# Antibody Fv design against a Rhodobacterales DUF6455 protein

A tryptophan was the most distinctive residue of the site, set in a helix beside a phenylalanine and among charged side chains. It belonged to the target, a DUF6455 domain-containing protein from Rhodobacterales. All structures and binding outcomes described here were computed by a predictive model, not measured.

Target sequence: MTNILKLGHPERHFWLTRSVARVMGLNLSECIHSGHLSAQDYSAMVTHCRTCAHADACERWLARQFDESETGPKDCVNADILCQLRQKTSRRRPS

Starting design: VH: QVQLVQSGAEVKKPGASVKVSCKASGYTSTLSYINWVRQAPGQGLEWMGLILVIDGSTNYAQKLQGRVTMTTDTSTSTAYMELRSLRSDDTAVYYCARFHFDSEKEYWGQGTLVTVSS VL: DIQMTQSPSSLSASVGDRVTITCKASQNIRIFLGWYQQKPGKAPKRLIYSASRLESGVPSRFSGSGSGTEFTLTISNLQPEDFATYYCQQTYDSPSTFGQGTKLEIK

In silico complex, binder last:
């Protein structure tokens, strides 16, 4: 399939996905090692983020975060999966 | 230790196609994407496009849209770049570069010289 | 497309010097900029990603700074192996783009 729609750059959106997760108290690499997240699901999260119309707002939201947040930025396309991961790993917090 | 090994140099005539392979050895994660970058003799680097390994999604440079196809074969950890309708200004060294999300490391192949001449 | 402009195009310096290479983006790319080193006949090697983060195995005499539209690569205490061509690359938007390169030569 030709890539008619412009998808965001995967390096940018990997960074955004990982950063939102970290603000929510999640280490996605540890989620993979513990079996709570598959490599396929992680890649899918990055791809979903690449389709997101709110990347600039997400970056501004990240710039304002000082403490752990229970939720991600408004309208985050990965909100449901990140919240589910947070619930599964609620005792695992960044020290 | 990840290494990327590319297929050998090629000489092509205008109008032909070339398919360059890029095989990864060592730790190979599907949490990765691959860039293809070319460099004409004496010139700078030109981004051609990328492919996300797990789902095959691609972004191509606009000037190459319609002439380039990038694919992966996860069973052999090999990526392919095919450039069709070759012209003399496609003469370049073609590089693959693989970025792993999990380690945040980037690995480069050794380059493949493609010469297009009549 | 986001245009990346490097300055200078070439630079002469001596071992032990401190040099600076600048990269300007045609629009705000936040921190999504990498710096690459390339020696003749070799593949490029990434030195810096996310504007300021040093790739593992890269000497600490390399540093990157900047955000938005202006970025700087600084090489302190130049070594003989540092004479090469340097490129910046934006990874903010597709298509990704490189600067035109800066050749660092021994004086």

Binder residues carry the prefix H: (heavy chain) or L: (light chain), and target residues have none. Numbering runs sequentially along each chain, not by an antibody scheme.

Trial 1. The mutation was F to S at position H:101, in CDR-H3. The starting design could not be placed reliably on the target, so the phenylalanine's contacts were unknown. The variant ranked lower and was dropped. It had no dependable placement either, leaving no contacts to explain the result.

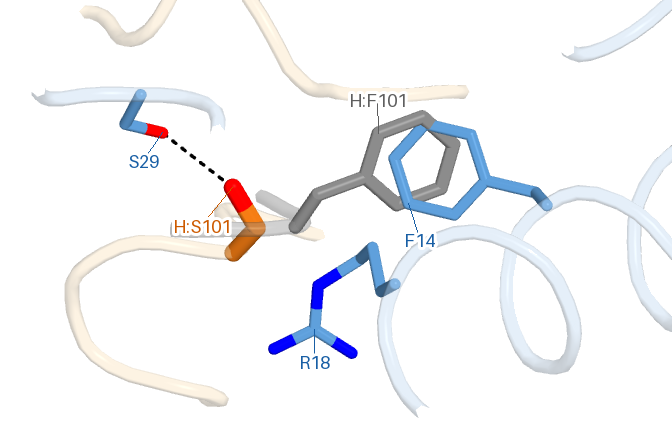
F to S at position H:101, with the old binder laid onto the new pose, the old side chain gray, the new one orange, and target F14, R18 and S29 blue. In every panel, a dashed line is a polar contact in that particular model; the text follows the consensus of the predictions, so the two can differ.

Trial 2. Y to G at position H:33, in CDR-H1, was combined with F to I at position H:101. Neither aromatic residue had known partners. The pair underperformed the start in silico. The binding mode remained uncertain, and the effects of the mutations could not be separated.

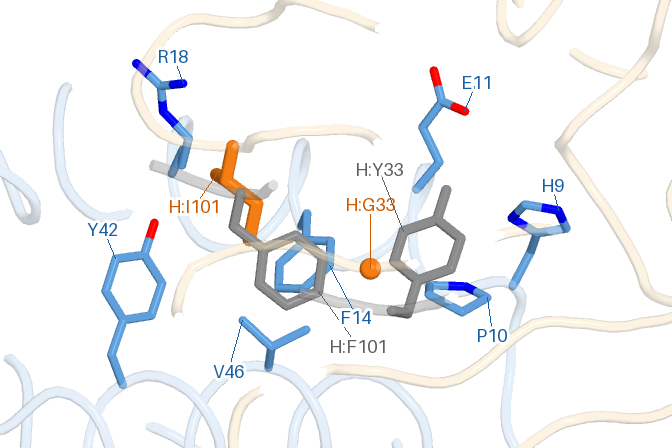
Y to G at position H:33 and F to I at position H:101, with target residues including H9, P10, E11 and F14.

Trial 3. Y to N at position H:33 was tried alone, with the tyrosine's contacts still undefined. Predicted binding was weaker, and the start remained the running best. No reliable orientation emerged, although the result suggested some value in the aromatic side chain.

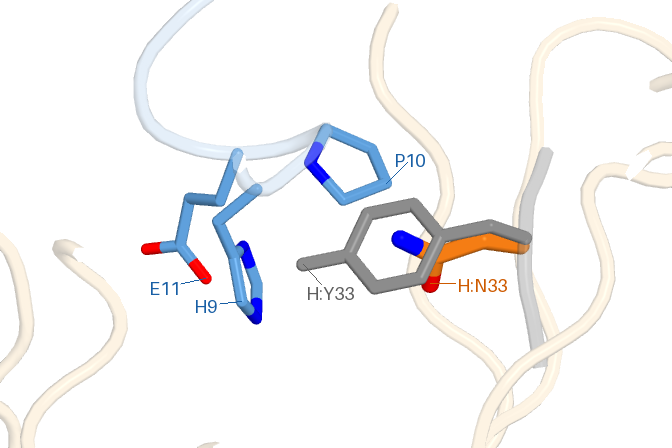
Y to N at position H:33, with target H9, P10 and E11.

Trial 4. F to H at position L:32 replaced a CDR-L1 residue whose partners were likewise unknown. The variant ranked higher and became the running best. The binder now had a credible placement, with the histidine lying against R12 and W15 and hydrogen bonding to E59. A compact, polar ring probably suited this partly aromatic, partly charged patch.

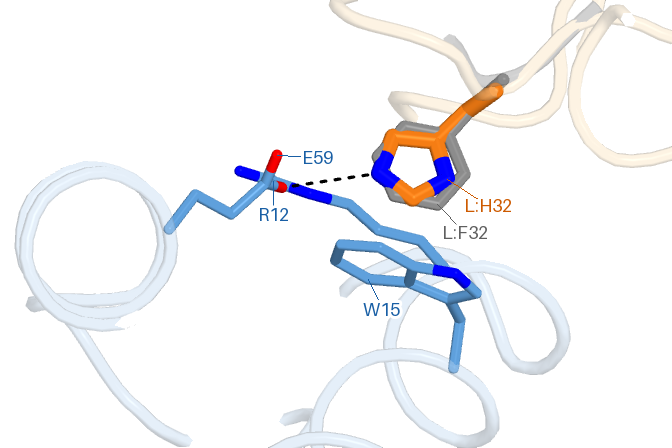
F to H at position L:32, with target R12, W15 and E59.

Trial 5. I to S at position H:54 (CDR-H2) came with E to W at position H:104 (CDR-H3). The isoleucine had rested on Q40 and S43, while the glutamate had touched F14 and formed a salt bridge with R18. The modelled interface improved, and both mutations were kept. The serine only grazed S43, whereas the tryptophan packed against E11, F14 and W15. Elsewhere, H:L50 met H9, H:D55 hydrogen bonded to T47, and H:L52 left P10. Covering the target's aromatic pair plausibly outweighed the lost salt bridge, but neither mutation was tested alone.

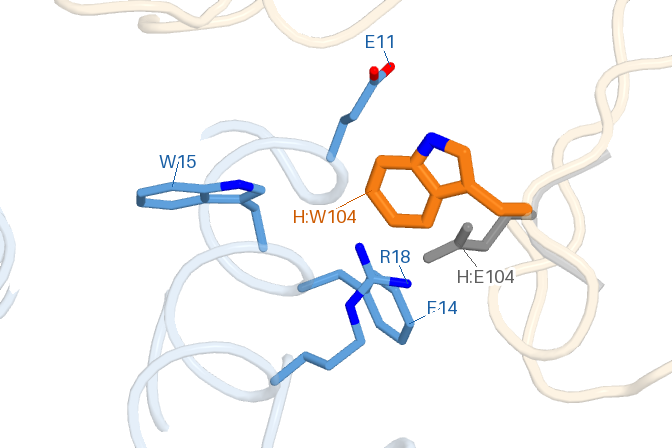
E to W at position H:104, with target E11, F14, W15 and R18.

Trial 6. F to I at position H:101, now on its own, replaced a ring that touched P10 and F14. Predicted binding was essentially unchanged, and the phenylalanine stayed. Isoleucine retained only F14, while H:L52 gained contact with F14 and H:W104 lost E11. Given serine's earlier result, the position may have needed hydrophobic bulk more than aromaticity.

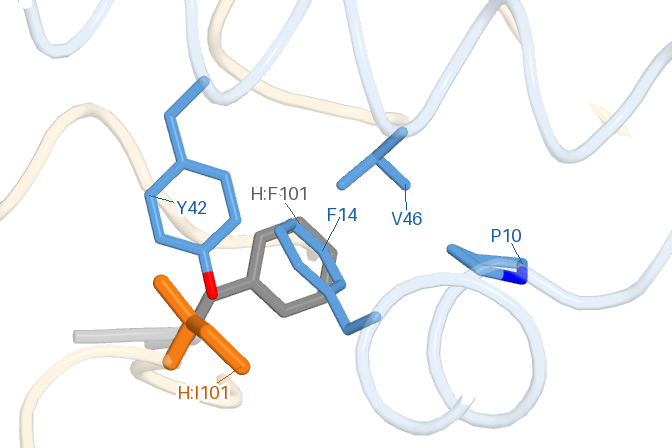
F to I at position H:101, with target P10, F14, Y42 and V46.

Trial 7. L to T at position H:31 altered a CDR-H1 leucine that lay against A39, Y42 and S43. The predicted effect was negative. Threonine reached only A39, and was probably too short and polar to cover this helical surface.

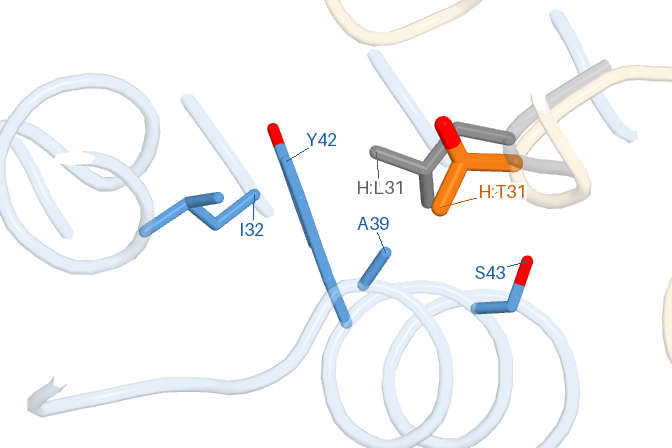
L to T at position H:31, with target I32, A39, Y42 and S43.

Trial 8. R to Y at position L:30 exchanged a CDR-L1 arginine that touched E59 and sat near R60. This variant outperformed the running best in silico and replaced it. Tyrosine packed against both D56 and E59. The likely benefit was added packing together with relief from the repulsion between the arginines.

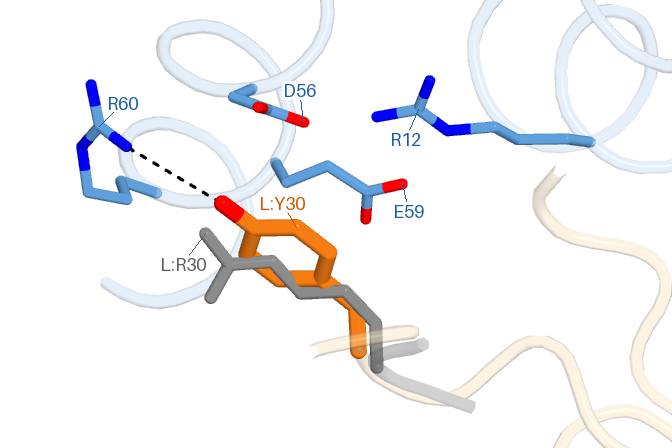
R to Y at position L:30, with target R12, D56, E59 and R60.

Trial 9. H to I at position L:32 was paired with S to W at position L:50, in CDR-L2. The histidine had contacted R12, W15 and E59, hydrogen bonding to the last, and the serine had just brushed W15. Predicted binding was far weaker. The binder could no longer be positioned with confidence. Loss of the polar ring or crowding near W15 could have been responsible, but the trial did not distinguish them.

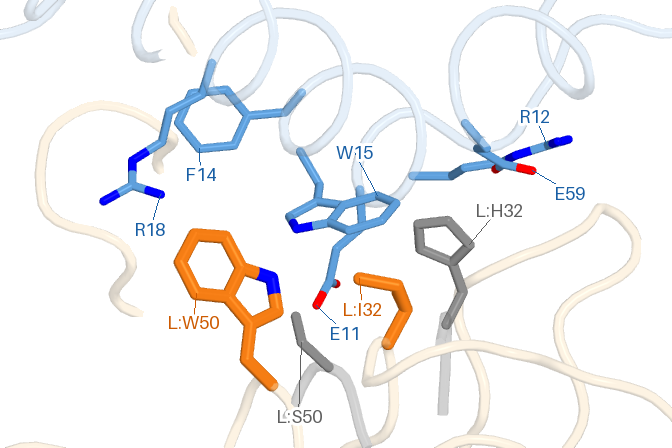
H to I at position L:32 and S to W at position L:50, with target residues including R12, W15 and E59.

Trial 10. H to G at position H:100 removed a CDR-H3 side chain that had no consistent contact with the target. The design ranked far lower. Its binding mode became uncertain, which direct contacts did not explain. Glycine may have loosened the loop carrying H:F101 and H:W104.

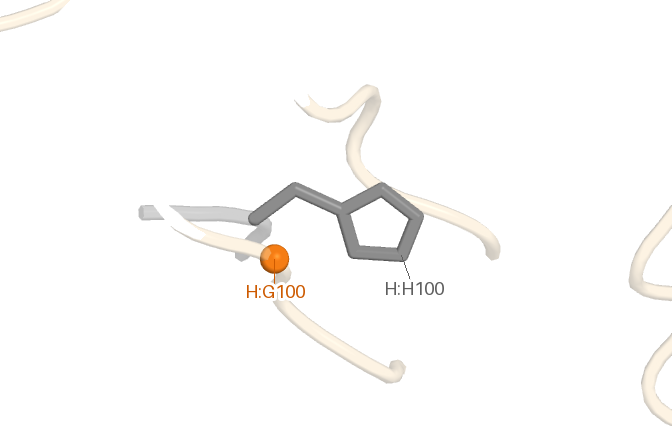
H to G at position H:100, with no target residue close enough to draw.

Trial 11. F to H at position H:99 changed a CDR-H3 ring that leaned on E11. The predicted effect was about neutral, so the phenylalanine was retained. Histidine made only marginal contact with E11, suggesting that close packing here contributed little.

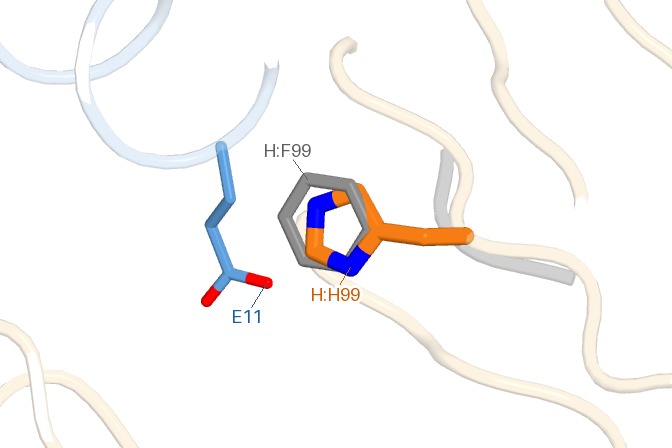
F to H at position H:99, with target E11.

Trial 12. N to K at position H:35 replaced a CDR-H1 residue with no persistent target partner. Predicted binding was stronger, and the lysine was carried forward. It had no persistent partner either, but L:S96 gained a hydrogen bond to H9. The benefit seemed indirect, and the contacts did not establish its cause.

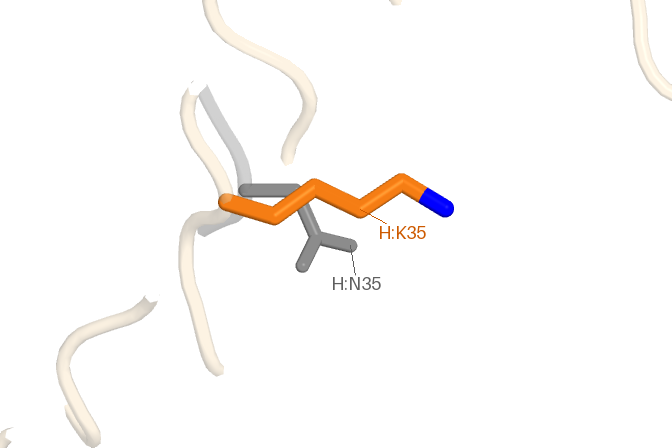
N to K at position H:35, with no target residue close enough to draw.

Trial 13. N to F at position H:59 altered a CDR-H2 asparagine that hydrogen bonded to R50 and the backbone of target L7. The modelled interface deteriorated. Phenylalanine settled against P10, while H:Y33 lost its packing with H9 and P10, and H:L50 lost H9. New hydrogen bonds, from the H:D102 backbone to S29 and from L:S50 to W15, apparently did not make up for that packing and the amide's bonds.

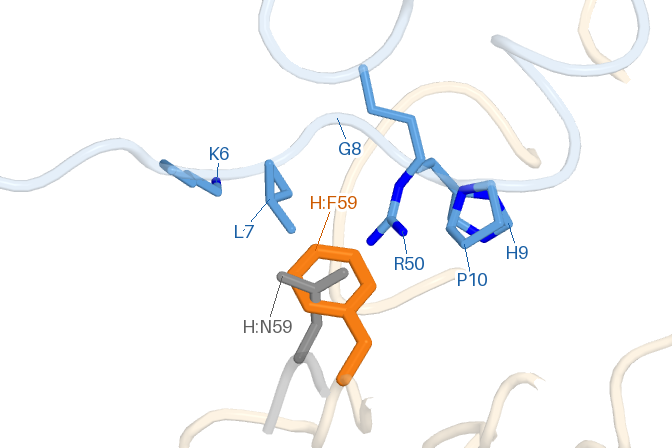
N to F at position H:59, with target residues including L7, H9, P10 and R50.

Trial 14. H to G at position H:100 was combined with R to E at position L:53, in CDR-L2. Neither original residue had engaged the target steadily. The pair underperformed in silico. The glycine skimmed F14, and the glutamate found no stable partner. H:K35 gained a salt bridge with E11 and the L:T91 backbone a hydrogen bond to H9, but H:L31 lost Y42, and H:Y33 lost both its H9 packing and its hydrogen bond to E11. Trial 10 made the glycine the likelier cause.

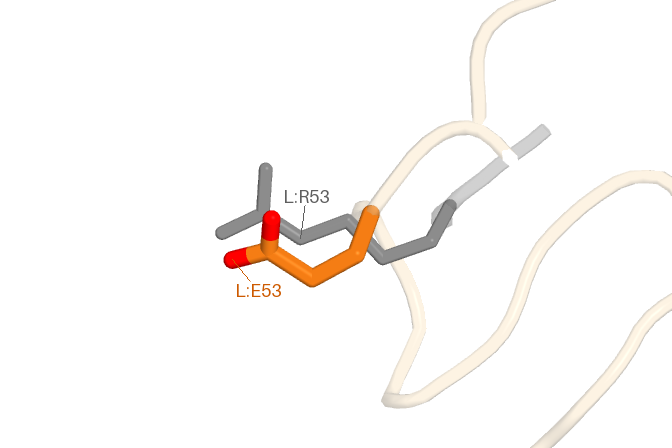
R to E at position L:53, with no target residue close enough to draw.

Trial 15. I to W at position L:31 enlarged a CDR-L1 residue that rested on W15. The variant ranked lower than the running best. The new ring touched both W15 and E59, and H:L31 gained contact with F14. These added contacts did not explain the outcome, though the ring may have been awkward to accommodate.

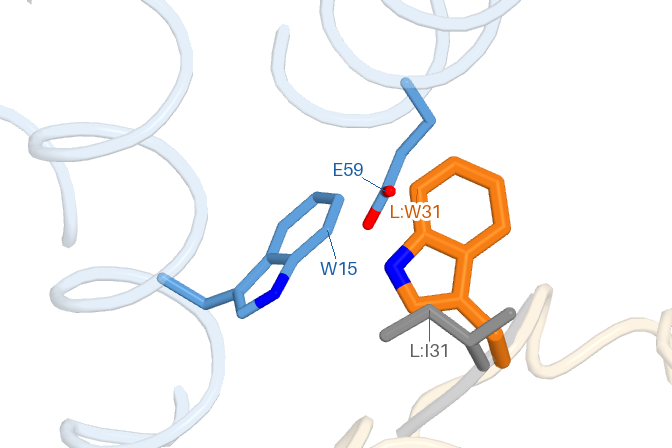
I to W at position L:31, with target W15 and E59.

Trial 16. H to W at position L:32 replaced the histidine that sat against R12, W15 and E59 and hydrogen bonded to E59. The predicted effect was negative. Tryptophan preserved all of these interactions and added E11. H:L52 also gained P10, H:W104 gained E11, and L:Y30 hydrogen bonded to R60. However, H:Y33 lost its packing and hydrogen bond with E11, and H:L50 lost H9. The larger ring probably shifted the interface at the expense of these heavy-chain contacts.

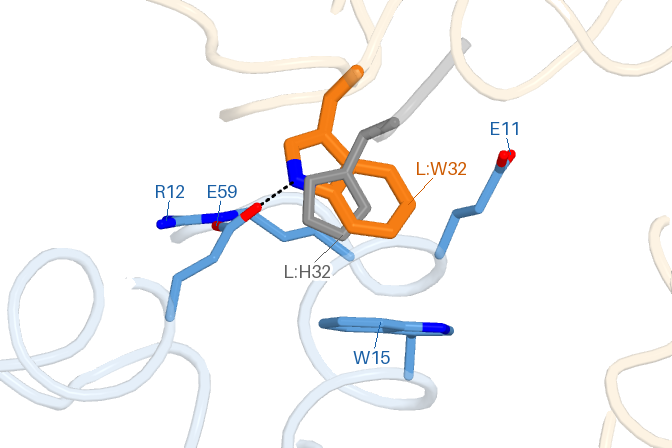
H to W at position L:32, with target E11, R12, W15 and E59.

The best design overall came from trial 12. It carried H:K35, H:S54, H:W104, L:Y30 and L:H32, ranked far higher than the start, and had a confidently predicted interface.

Final design: VH: QVQLVQSGAEVKKPGASVKVSCKASGYTSTLSYIKWVRQAPGQGLEWMGLILVSDGSTNYAQKLQGRVTMTTDTSTSTAYMELRSLRSDDTAVYYCARFHFDSWKEYWGQGTLVTVSS VL: DIQMTQSPSSLSASVGDRVTITCKASQNIYIHLGWYQQKPGKAPKRLIYSASRLESGVPSRFSGSGSGTEFTLTISNLQPEDFATYYCQQTYDSPSTFGQGTKLEIK

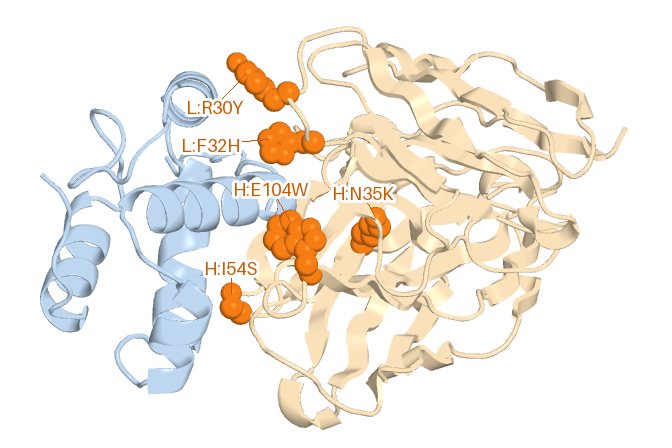
The whole final complex, with the target pale blue, the binder pale orange, and side chains that differ from the start as orange spheres.

The predictions favored a binder that covered the helix from P10 to R18 with aromatic and hydrophobic side chains. H:W104, introduced together with H:S54, spanned F14, W15 and R18. Position H:101 accepted phenylalanine or isoleucine against F14, and tyrosine at H:33 covered H9 to E11 while hydrogen bonding to E11. On the light chain, they favored a compact polar ring at L:32, an uncharged tyrosine at L:30 beside D56 and E59, and isoleucine at L:31 against W15. Leucine was preferred at H:31 for A39, Y42 and S43, as was a hydrogen-bonding amide at H:59 for target L7 and R50. CDR-L3, which was never mutated, added polar contacts to K6, H9 and D56.

The predictions disfavored glycine at H:100, small polar replacements at H:31, H:33 and H:101, phenylalanine at H:59, arginine near R60, and tryptophan at L:31 or L:32, where extra contacts came with weaker predicted binding.